# A nanobody against YceI from Ohtaekwangia

A tyrosine on an exposed β-strand marks this site on the polyisoprenoid-binding protein YceI from Ohtaekwangia. Around it lie nonpolar side chains and several acidic ones. The binder is a 116-residue nanobody (VHH). All structures and outcomes here are computed from models of the interface, not measured.

Target sequence: MKKSSLLEISVSDSRNSSIGFTLDRNMGEALTGTFVDFDATMLLLEADLSTAVLKMAIYTDSVKAKDVWLERRFKGSTCFRVNEYRTITFQSTDWEKISNNEYLLYGKFCLCGIYKYVVFEITDHGTTMDADGKTKLLKLEFKGNIKRFDFNIARGISSWDISEDIELHGIMAFKTEVSTADARHSRIEADHLFHEGYL

Starting nanobody: QVQLVESGGGLVRTGGSLRLSCAASGSIFRILSMKWYRQAPGLQREWIATILPKGIINYASSVEGRFTGSRENEETVYLYLNNLEPEDTAVYYCEVTGIRTRKNYWGQGTQVTVSS

A model of the two together, with the target as the first chain:
């Protein structure tokens, strides 16, 4: 029996996306930041999120904070070292469906040149049409946690002063594309992207 | 109510081994992670390992290669402590984090003492 599959390639829409992080403090206001430049690509079969392969690169020098001093600290030698480590990367390895709109997303996370496996809680907010009426937008809310000491971030600062946990959070919007070519043609295009390292 | 019980601590000689366990009881929600910490007298609590679903385990560098975590089921994890040294003497704690609730639950700990 011949089985035909619709293969979709989706790319991040930074205008409708946000990537943030939070470090709590025992005394005082939490330290927060965002990354405004990033690229993500997602490959799906039959519009089924549980089949997805996701790759992401976050450009570390795009970090923003509430003031220039905190922003410089995030970019500097005690944190992201943006001149040395230009990207934070994520490559998905598996999905687990929890409910109709909730998933666990597993993958390899690289920060400051150090790889660790992580898990994100994903809420699928569904697909809407972009303002142009032609492009489908899939919005996924994510929440995750990493240990800053694993990545040599602010190791000289006690976990009592600044939490060892970095909370990762945000919304990723993906522009959903539907190929008009047959399944073989669409698969060849996706394989090309994988071989070029975008996926 | 959710209760966590750590067990398996005790007195061992240098180079010995122990298996610690952490069991959640009364739990009715999905568990995201089970973490091991330790605290020696006069020191801050130290993270040791995080046990995630699907057999994914992250270790602190201080114990990698000597300690091995495993998950028996959703509510029970183990920590195998091998090649123990006096510096491993501490109370070992388990922390559980549930999906959605973000509520952390802690046990009372189990004492590990490593003699020379």
């Amino acid at each position: 029996m011949k089985k035909s599959s619709l293969l979709e390639i989706s790319v991040s829409d930074s205008r409708n996306s946000s990537i943030g992080f939070t470090l709590d403090r025992n005394m005082g206001e939490a330290l927060t930041g965002t990354f405004v430049d990033f690229d993500a690509t997602m490959l799906l079969l039959e519009a089924d999120l549980s089949t997805a392969v996701l790759k992401m690169a976050i450009y570390t020098d795009s970090v923003k904070a509430k003031d220039v001093w905190l922003e410089r600290r995030f970019k500097g030698s005690t944190c992201f070292r943006v001149n040395e480590y230009r990207t934070i990367t994520f490559q998905s390895t598996d999905w687990e469906k929890i409910s109709n709109n909730e998933y666990l997303l597993y993958g390899k996370f690289c920060l400051c040149g150090i790889y660790k496996y992580v898990v994100f809680e994903i809420t699928d907010h569904g697909t809407t049409m972009d303002a142009d009426g032609k492009t489908k937008l899939l919005k996924l809310e994510f929440k995750g946690n990493i240990k800053r000491f694993d990545f040599n971030i602010a190791r000289g600062i006690s976990s009592w002063d600044i939490s060892e946990d970095i909370e990762l959070h945000g919304i990723m919007a993906f522009k959903t594309e539907v190929s008009t070519a047959d399944a073989r043609h669409s698969r060849i295009e996706a394989d090309h992207l994988f071989h070029e390292g975008y996926l | 109510q959710v209760q966590l019980v750590e067990s398996g601590g005790g007195l061992v000689r240098t180079g010995g081994s122990l298996r610690l366990s952490c069991a959640a009881s009364g739990s009715i929600f999905r568990i995201l992670s089970m973490k091991w910490y330790r605290q020696a007298p006069g020191l801050q609590r130290e993270w040791i390992a995080t046990i995630l679903p699907k057999g994914i385990i992250n270790y602190a560098s201080s114990v990698e290669g000597r300690f091995t975590g495993s998950r028996e089921n959703e509510e029970t994890v183990y920590l195998y402590l091998n090649n123990l040294e006096p510096e491993d003497t501490a109370v070992y704690y388990c922390e559980v984090t549930g999906i959605r609730t973000r509520k952390n639950y802690w046990g009372q700990g189990t004492q590990v003492t490593v003699s020379s």

Numbering runs sequentially along each chain and follows no antibody scheme. At the start, CDR2 covers that tyrosine, target Y106, while CDR1 and CDR3 reach target L104 and E121. Every mutant is made from the parent, meaning the best design so far, and compared with it. Mutations are always in the nanobody.

## CDR2 and CDR3 on the target's strands

L52→A shortens a CDR2 leucine that rests against target V119. The predicted affinity of this mutant comes out behind the parent's. The model finds no reliable placement for the nanobody, perhaps because a methyl group cannot fill the leucine's space on this nonpolar surface.

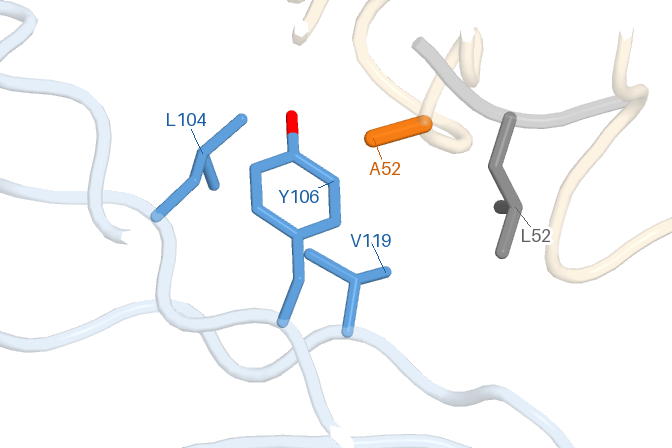
L52→A near target L104, Y106 and V119, with the old side chain in gray, the new one in orange and target residues in blue. Each close-up shows one of several predicted models, with close polar atoms joined by dashes; the text follows the consensus of the predictions, so the two can differ.

R100→G and T101→S alter CDR3, where R100 forms a salt bridge with target E102 and a backbone hydrogen bond to target E121, and T101 has no lasting contact. As a result of the pair, predicted affinity is gained, and this mutant becomes the parent. G100 keeps the backbone bond without the salt bridge, S101 stays clear of the target, and nanobody R102 stops packing against target K143. Glycine may let the loop settle more comfortably, though neither mutation is tested alone.

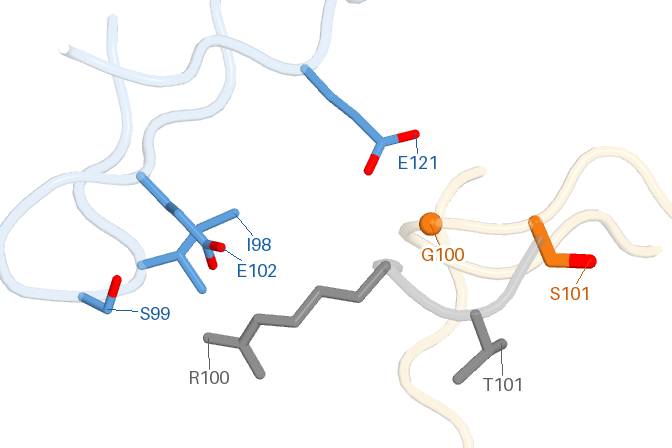
R100→G and T101→S with target I98, S99, E102 and E121.

K35→A and K54→T remove two lysines. K35 in CDR1 only grazes target K147, while K54 in CDR2 lies against target D94, E96 and Y106 and pairs its charge with D94. Together they seem highly unfavorable to predicted binding. No dependable pose emerges. Losing a long, positive side chain beside an acidic patch is a plausible cause, but K35→A may contribute.

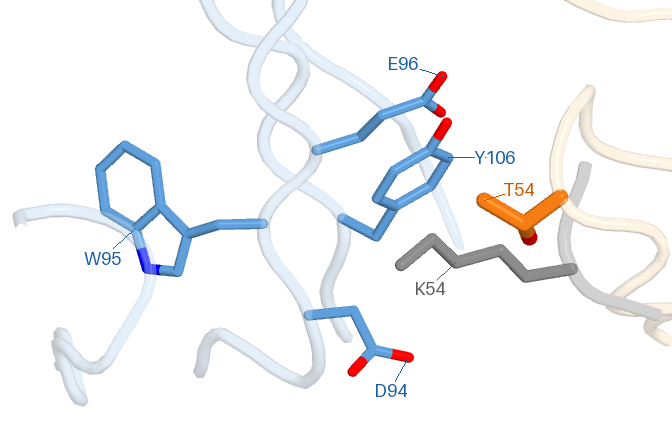
K54→T with target D94, W95, E96 and Y106.

## The nonpolar patch and the strand backbone

L32→I changes a CDR1 residue lying on target L104 and V119. It comes with N58→D in CDR2, where the asparagine touches target K116 and Y117 and hydrogen-bonds to the Y117 backbone. Relative to the parent, predicted binding improves, and both mutations are carried forward.

I32 covers the same patch, and D58 keeps both kinds of contact with Y117. In the framework, Y37 now packs and hydrogen-bonds with target D150, and Q44 bonds to target R155. Meanwhile L52 leaves target V118, and K54 loses its salt bridge to target D94. These distant changes suggest that the whole nanobody sits a little differently.

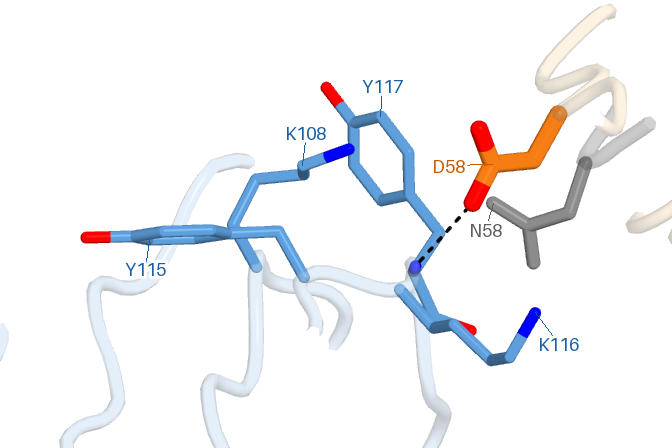
N58→D with target K108, Y115, K116 and Y117.

K54→L replaces a lysine now resting on target E96, and G100→D replaces the glycine whose backbone bonds to target E121. The mutant's computed affinity comes out far behind the parent's. L54 turns to target Y106, and D100 hardly reaches E121. Nanobody R102 gains packing on target E167, but hydrogen bonds from the R45 backbone to target R155 and from N104 to target N145 disappear. Both mutations make the binder more negative near target glutamates, which probably works against it.

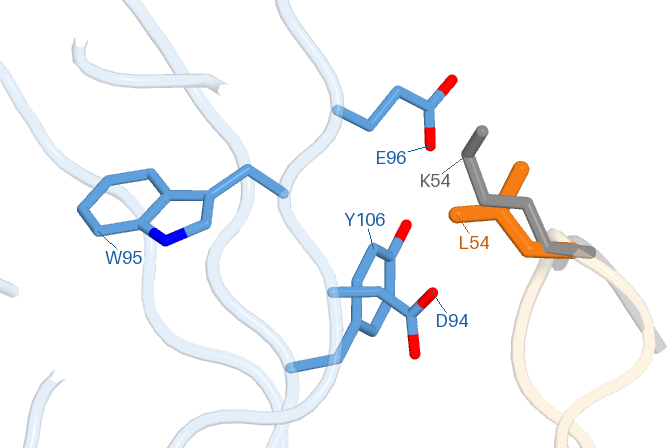
K54→L with target D94, W95, E96 and Y106.

L52→F enlarges a leucine that in this parent sits on target Y106, and G100→S adds a side chain at the backbone bond to target E121. With these two changes, much of the predicted affinity is lost. The complex has no convincing pose. Since alanine also fared poorly at 52, the position may need something close to leucine's size, although the serine's share is unknown.

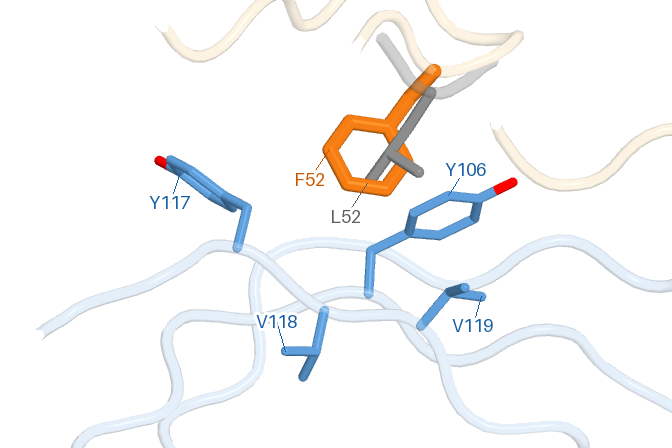
L52→F with target Y106, Y117, V118 and V119.

I32→M lengthens the side chain on target L104 and V119, while R102→N removes a CDR3 arginine that forms a salt bridge with target E167. The combination appears unfavorable to modelled binding. M32 keeps the patch and extends to target E121, but N102 only brushes E167, and the R45 backbone bond to target R155 goes. The short, neutral asparagine cannot replace the charge pair, which may outweigh anything methionine adds.

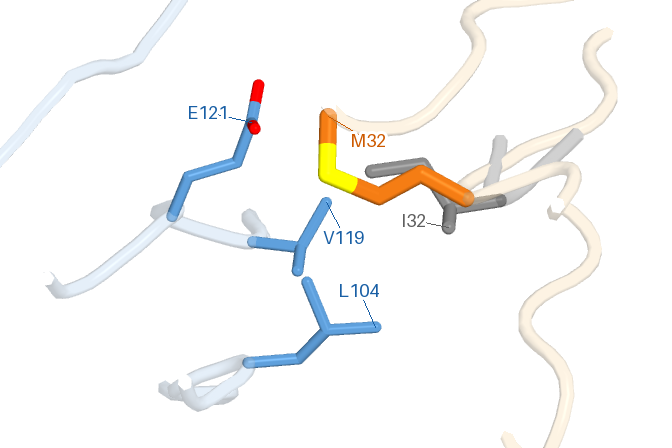
I32→M with target L104, V119 and E121.

K54→S and D58→L both fall in CDR2, replacing the lysine on target E96 and the aspartate bonded to the backbone of target Y117. For this mutant, predicted binding deteriorates sharply. Its placement is too uncertain to read contacts from. Serine lacks lysine's reach and charge, and a leucine side chain cannot hydrogen-bond, so either could be responsible.

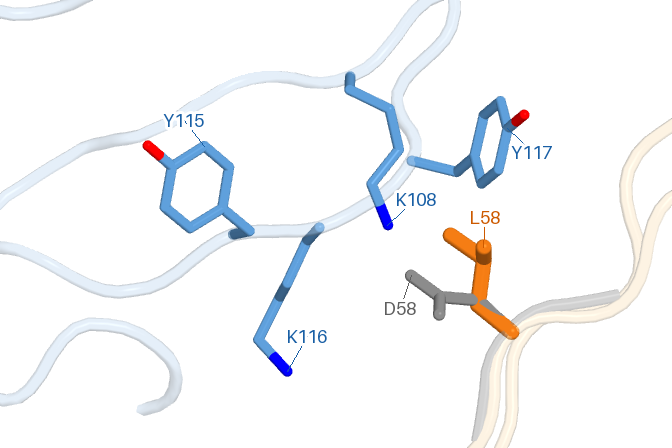
D58→L, with the mutant laid onto the parent's pose, near target K108, Y115, K116 and Y117.

I32→L restores the starting residue over target L104 and V119, and L52→H replaces the leucine on target Y106. Set against the parent, expected affinity comes out far behind. The model cannot settle on a pose. Earlier designs docked with L32, so suspicion falls mainly on the histidine, a polar ring in a spot that seems to suit an aliphatic side chain.

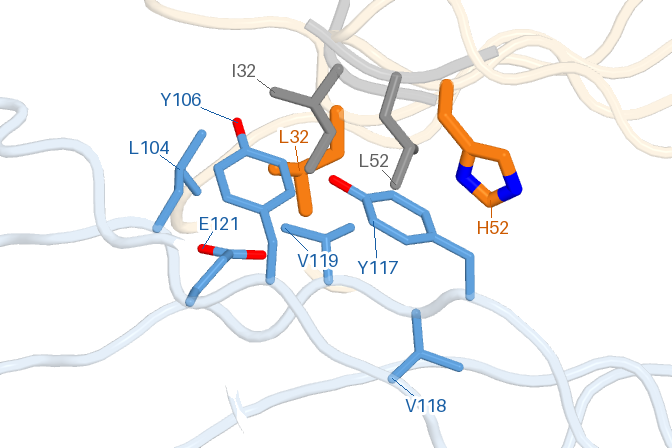
I32→L and L52→H with target L104, Y106, Y117, V118, V119 and E121.

## Polar contacts around the patch

D58→N returns the starting residue to the backbone bond with target Y117, and R102→N again removes the arginine paired with target E167. As a result, predicted affinity drops steeply.

N58 keeps the backbone bond and touches target K116 and Y117, while N102 only skims target K143. I32 reaches target E121, L52 regains target V118, and K54 again pairs with target D94. The framework contacts of Y37 with target D150 and Q44 with target R155 vanish. This largely reverses the shift seen when D58 arrived, suggesting that the aspartate helps set the nanobody's position. The missing arginine probably adds to the loss.

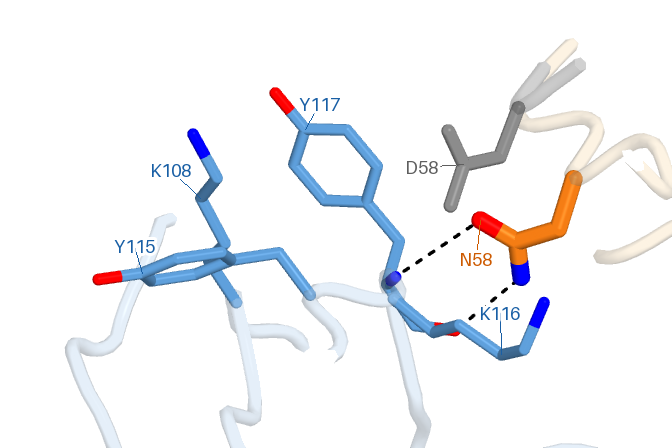
D58→N with target K108, Y115, K116 and Y117.

D58→H is a single mutation of the aspartate that packs against target Y117 and bonds to its backbone. It seems strongly unfavorable to binding in the prediction. No trustworthy pose is found. Histidine can hydrogen-bond, but its ring is probably too bulky or wrongly angled to do what aspartate and asparagine both manage here.

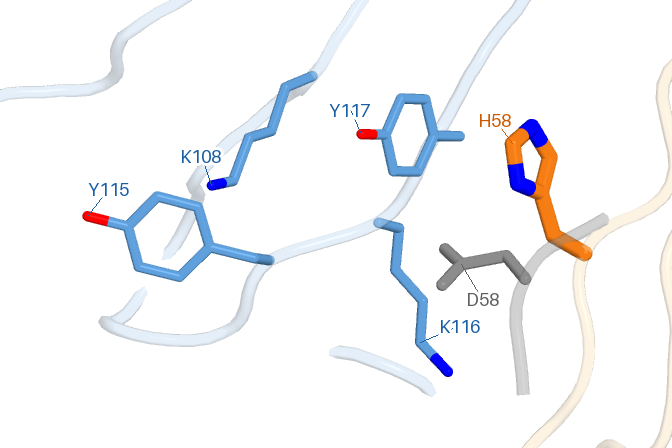
D58→H with target K108, Y115, K116 and Y117.

P53→S replaces the CDR2 proline lying on target Y106, and D58→F replaces the aspartate at target Y117. Relative to the parent, computed binding deteriorates badly. Again the nanobody has no clear placement. Phenylalanine fits the pattern of larger residues faring poorly at 58, so little can be concluded about the proline, which may also stiffen the loop.

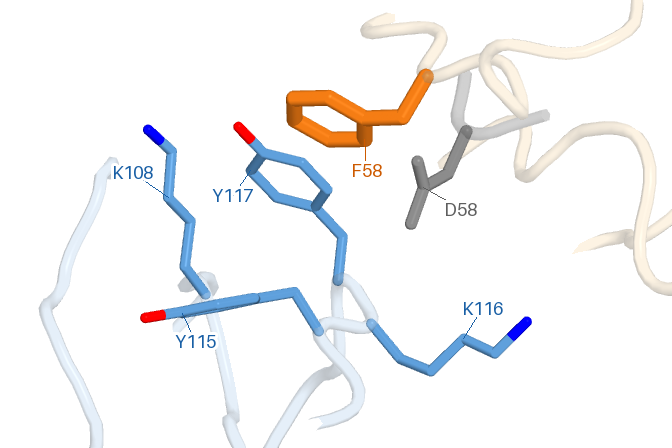
D58→F with target K108, Y115, K116 and Y117.

R30→N changes only the CDR1 arginine that forms a salt bridge with target E96. Its predicted affinity comes out well behind the parent's, by a large margin. The model yields no reliable complex. Asparagine is shorter and uncharged, so the likely explanation is that the pairing with E96 helps anchor CDR1.

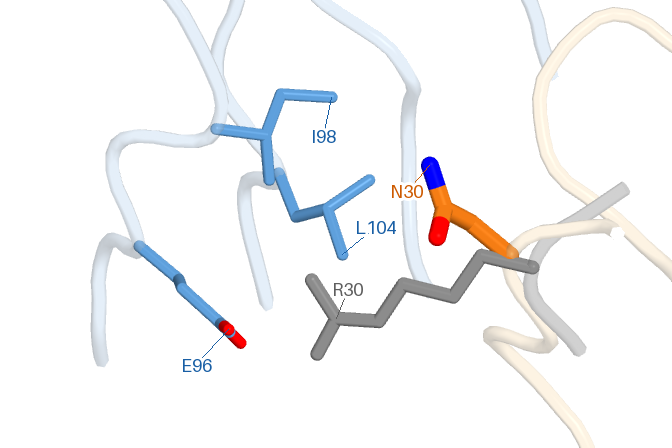
R30→N with target E96, I98 and L104.

## CDR3 and the neighboring strands

N104→S shortens a CDR3 residue that hydrogen-bonds to target N145 and D165. Through this one mutation, predicted affinity is gained, and the mutant becomes the parent. S104 bonds to target K147 instead. A small hydroxyl may fit better here and accept a hydrogen bond from the lysine with little strain, although the contacts alone do not explain why the exchange pays.

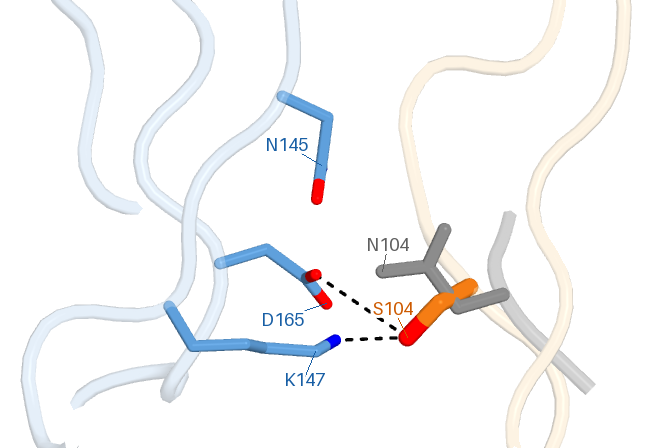
N104→S with target N145, K147 and D165.

T97→S trims a CDR3 threonine in marginal contact with target N145, and I99→L reshapes a side chain resting on target E121. The pair appears favorable to predicted binding, and both are kept. S97 makes no persistent contact, while L99 stays on E121 and also reaches target I98. That added nonpolar packing is a reasonable explanation, but the serine's effect is not separated from it.

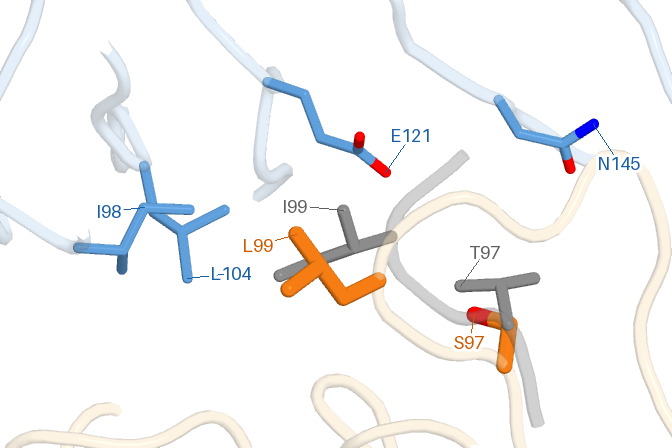
I99→L and T97→S with target I98, L104, E121 and N145.

G98→N adds a side chain to a CDR3 glycine just within reach of target E121. R102→H replaces the arginine that packs against target E167 and pairs with its charge. Compared with the parent, modelled binding deteriorates greatly.

N98 finds no stable partner. H102 still packs on E167 and hydrogen-bonds to it and to target D24, but the salt bridge is gone. S104 gains a bond to target D165, while L99 leaves target I98 and the R45 backbone loses target R155. Hydrogen bonds may be a poor substitute for arginine's charge, and N98 may also distort the loop.

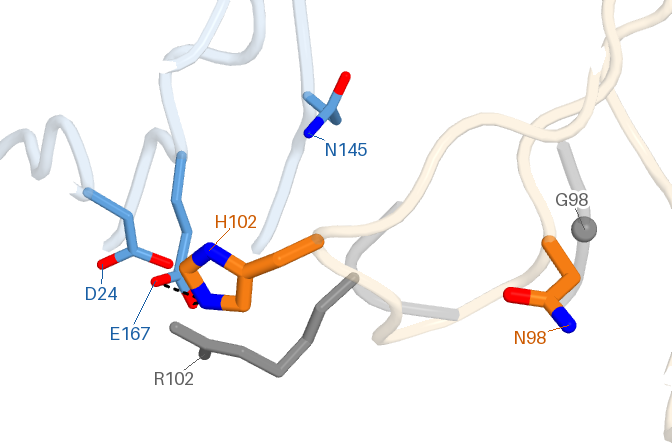
R102→H and G98→N with target D24, N145 and E167.

## The resulting complex

The best design carries L32→I, N58→D, T97→S, I99→L, R100→G, T101→S and N104→S. It is predicted to bind far better than the starting nanobody, and its interface is modelled with confidence.

Final nanobody: QVQLVESGGGLVRTGGSLRLSCAASGSIFRIISMKWYRQAPGLQREWIATILPKGIIDYASSVEGRFTGSRENEETVYLYLNNLEPEDTAVYYCEVSGLGSRKSYWGQGTQVTVSS

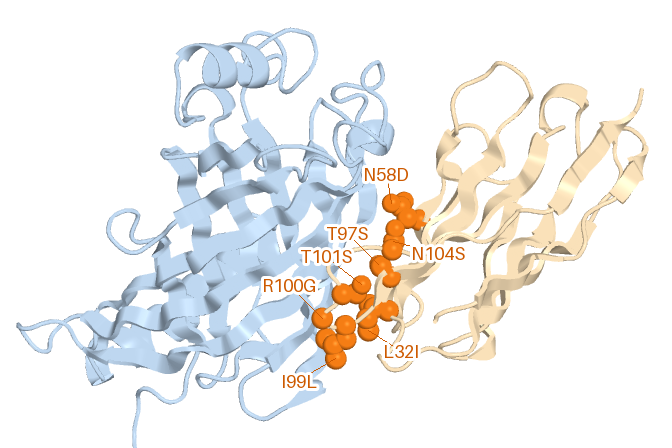
The whole final complex, with the target in pale blue, the nanobody in pale orange and side chains that differ from the start as orange spheres.

## What YceI wants from a binder

The predictions favor medium-sized aliphatic side chains on the exposed strands: I32 on target L104 and V119, L52 on target Y106, and L99 on target I98 and E121. P53, K54 and I56 complete the cover of Y106. At 52, alanine is disfavored, as are the mutants carrying rings.

Around this patch, they favor long, positive side chains facing acidic ones. R30 at target E96 has the most direct support. K54 near target D94 and R102 at target E167 are replaced only alongside other mutations, but every such mutant falls behind in predicted binding.

Position 58 calls for a compact hydrogen-bonding residue at the backbone of target Y117, preferably aspartate, with bulky or nonpolar replacements best avoided. In CDR3, the models favor serine at 104 facing target K147, and glycine at 100, whose backbone bonds to target E121. Aspartate and serine at 100 appear only in poorly faring double mutants.

The framework also carries part of the modelled interface, with Y37 on target D150, Q44 and R45 on target R155, and R45 paired with target E164. Loop changes that disturb these distant contacts tend to accompany weaker predicted binding.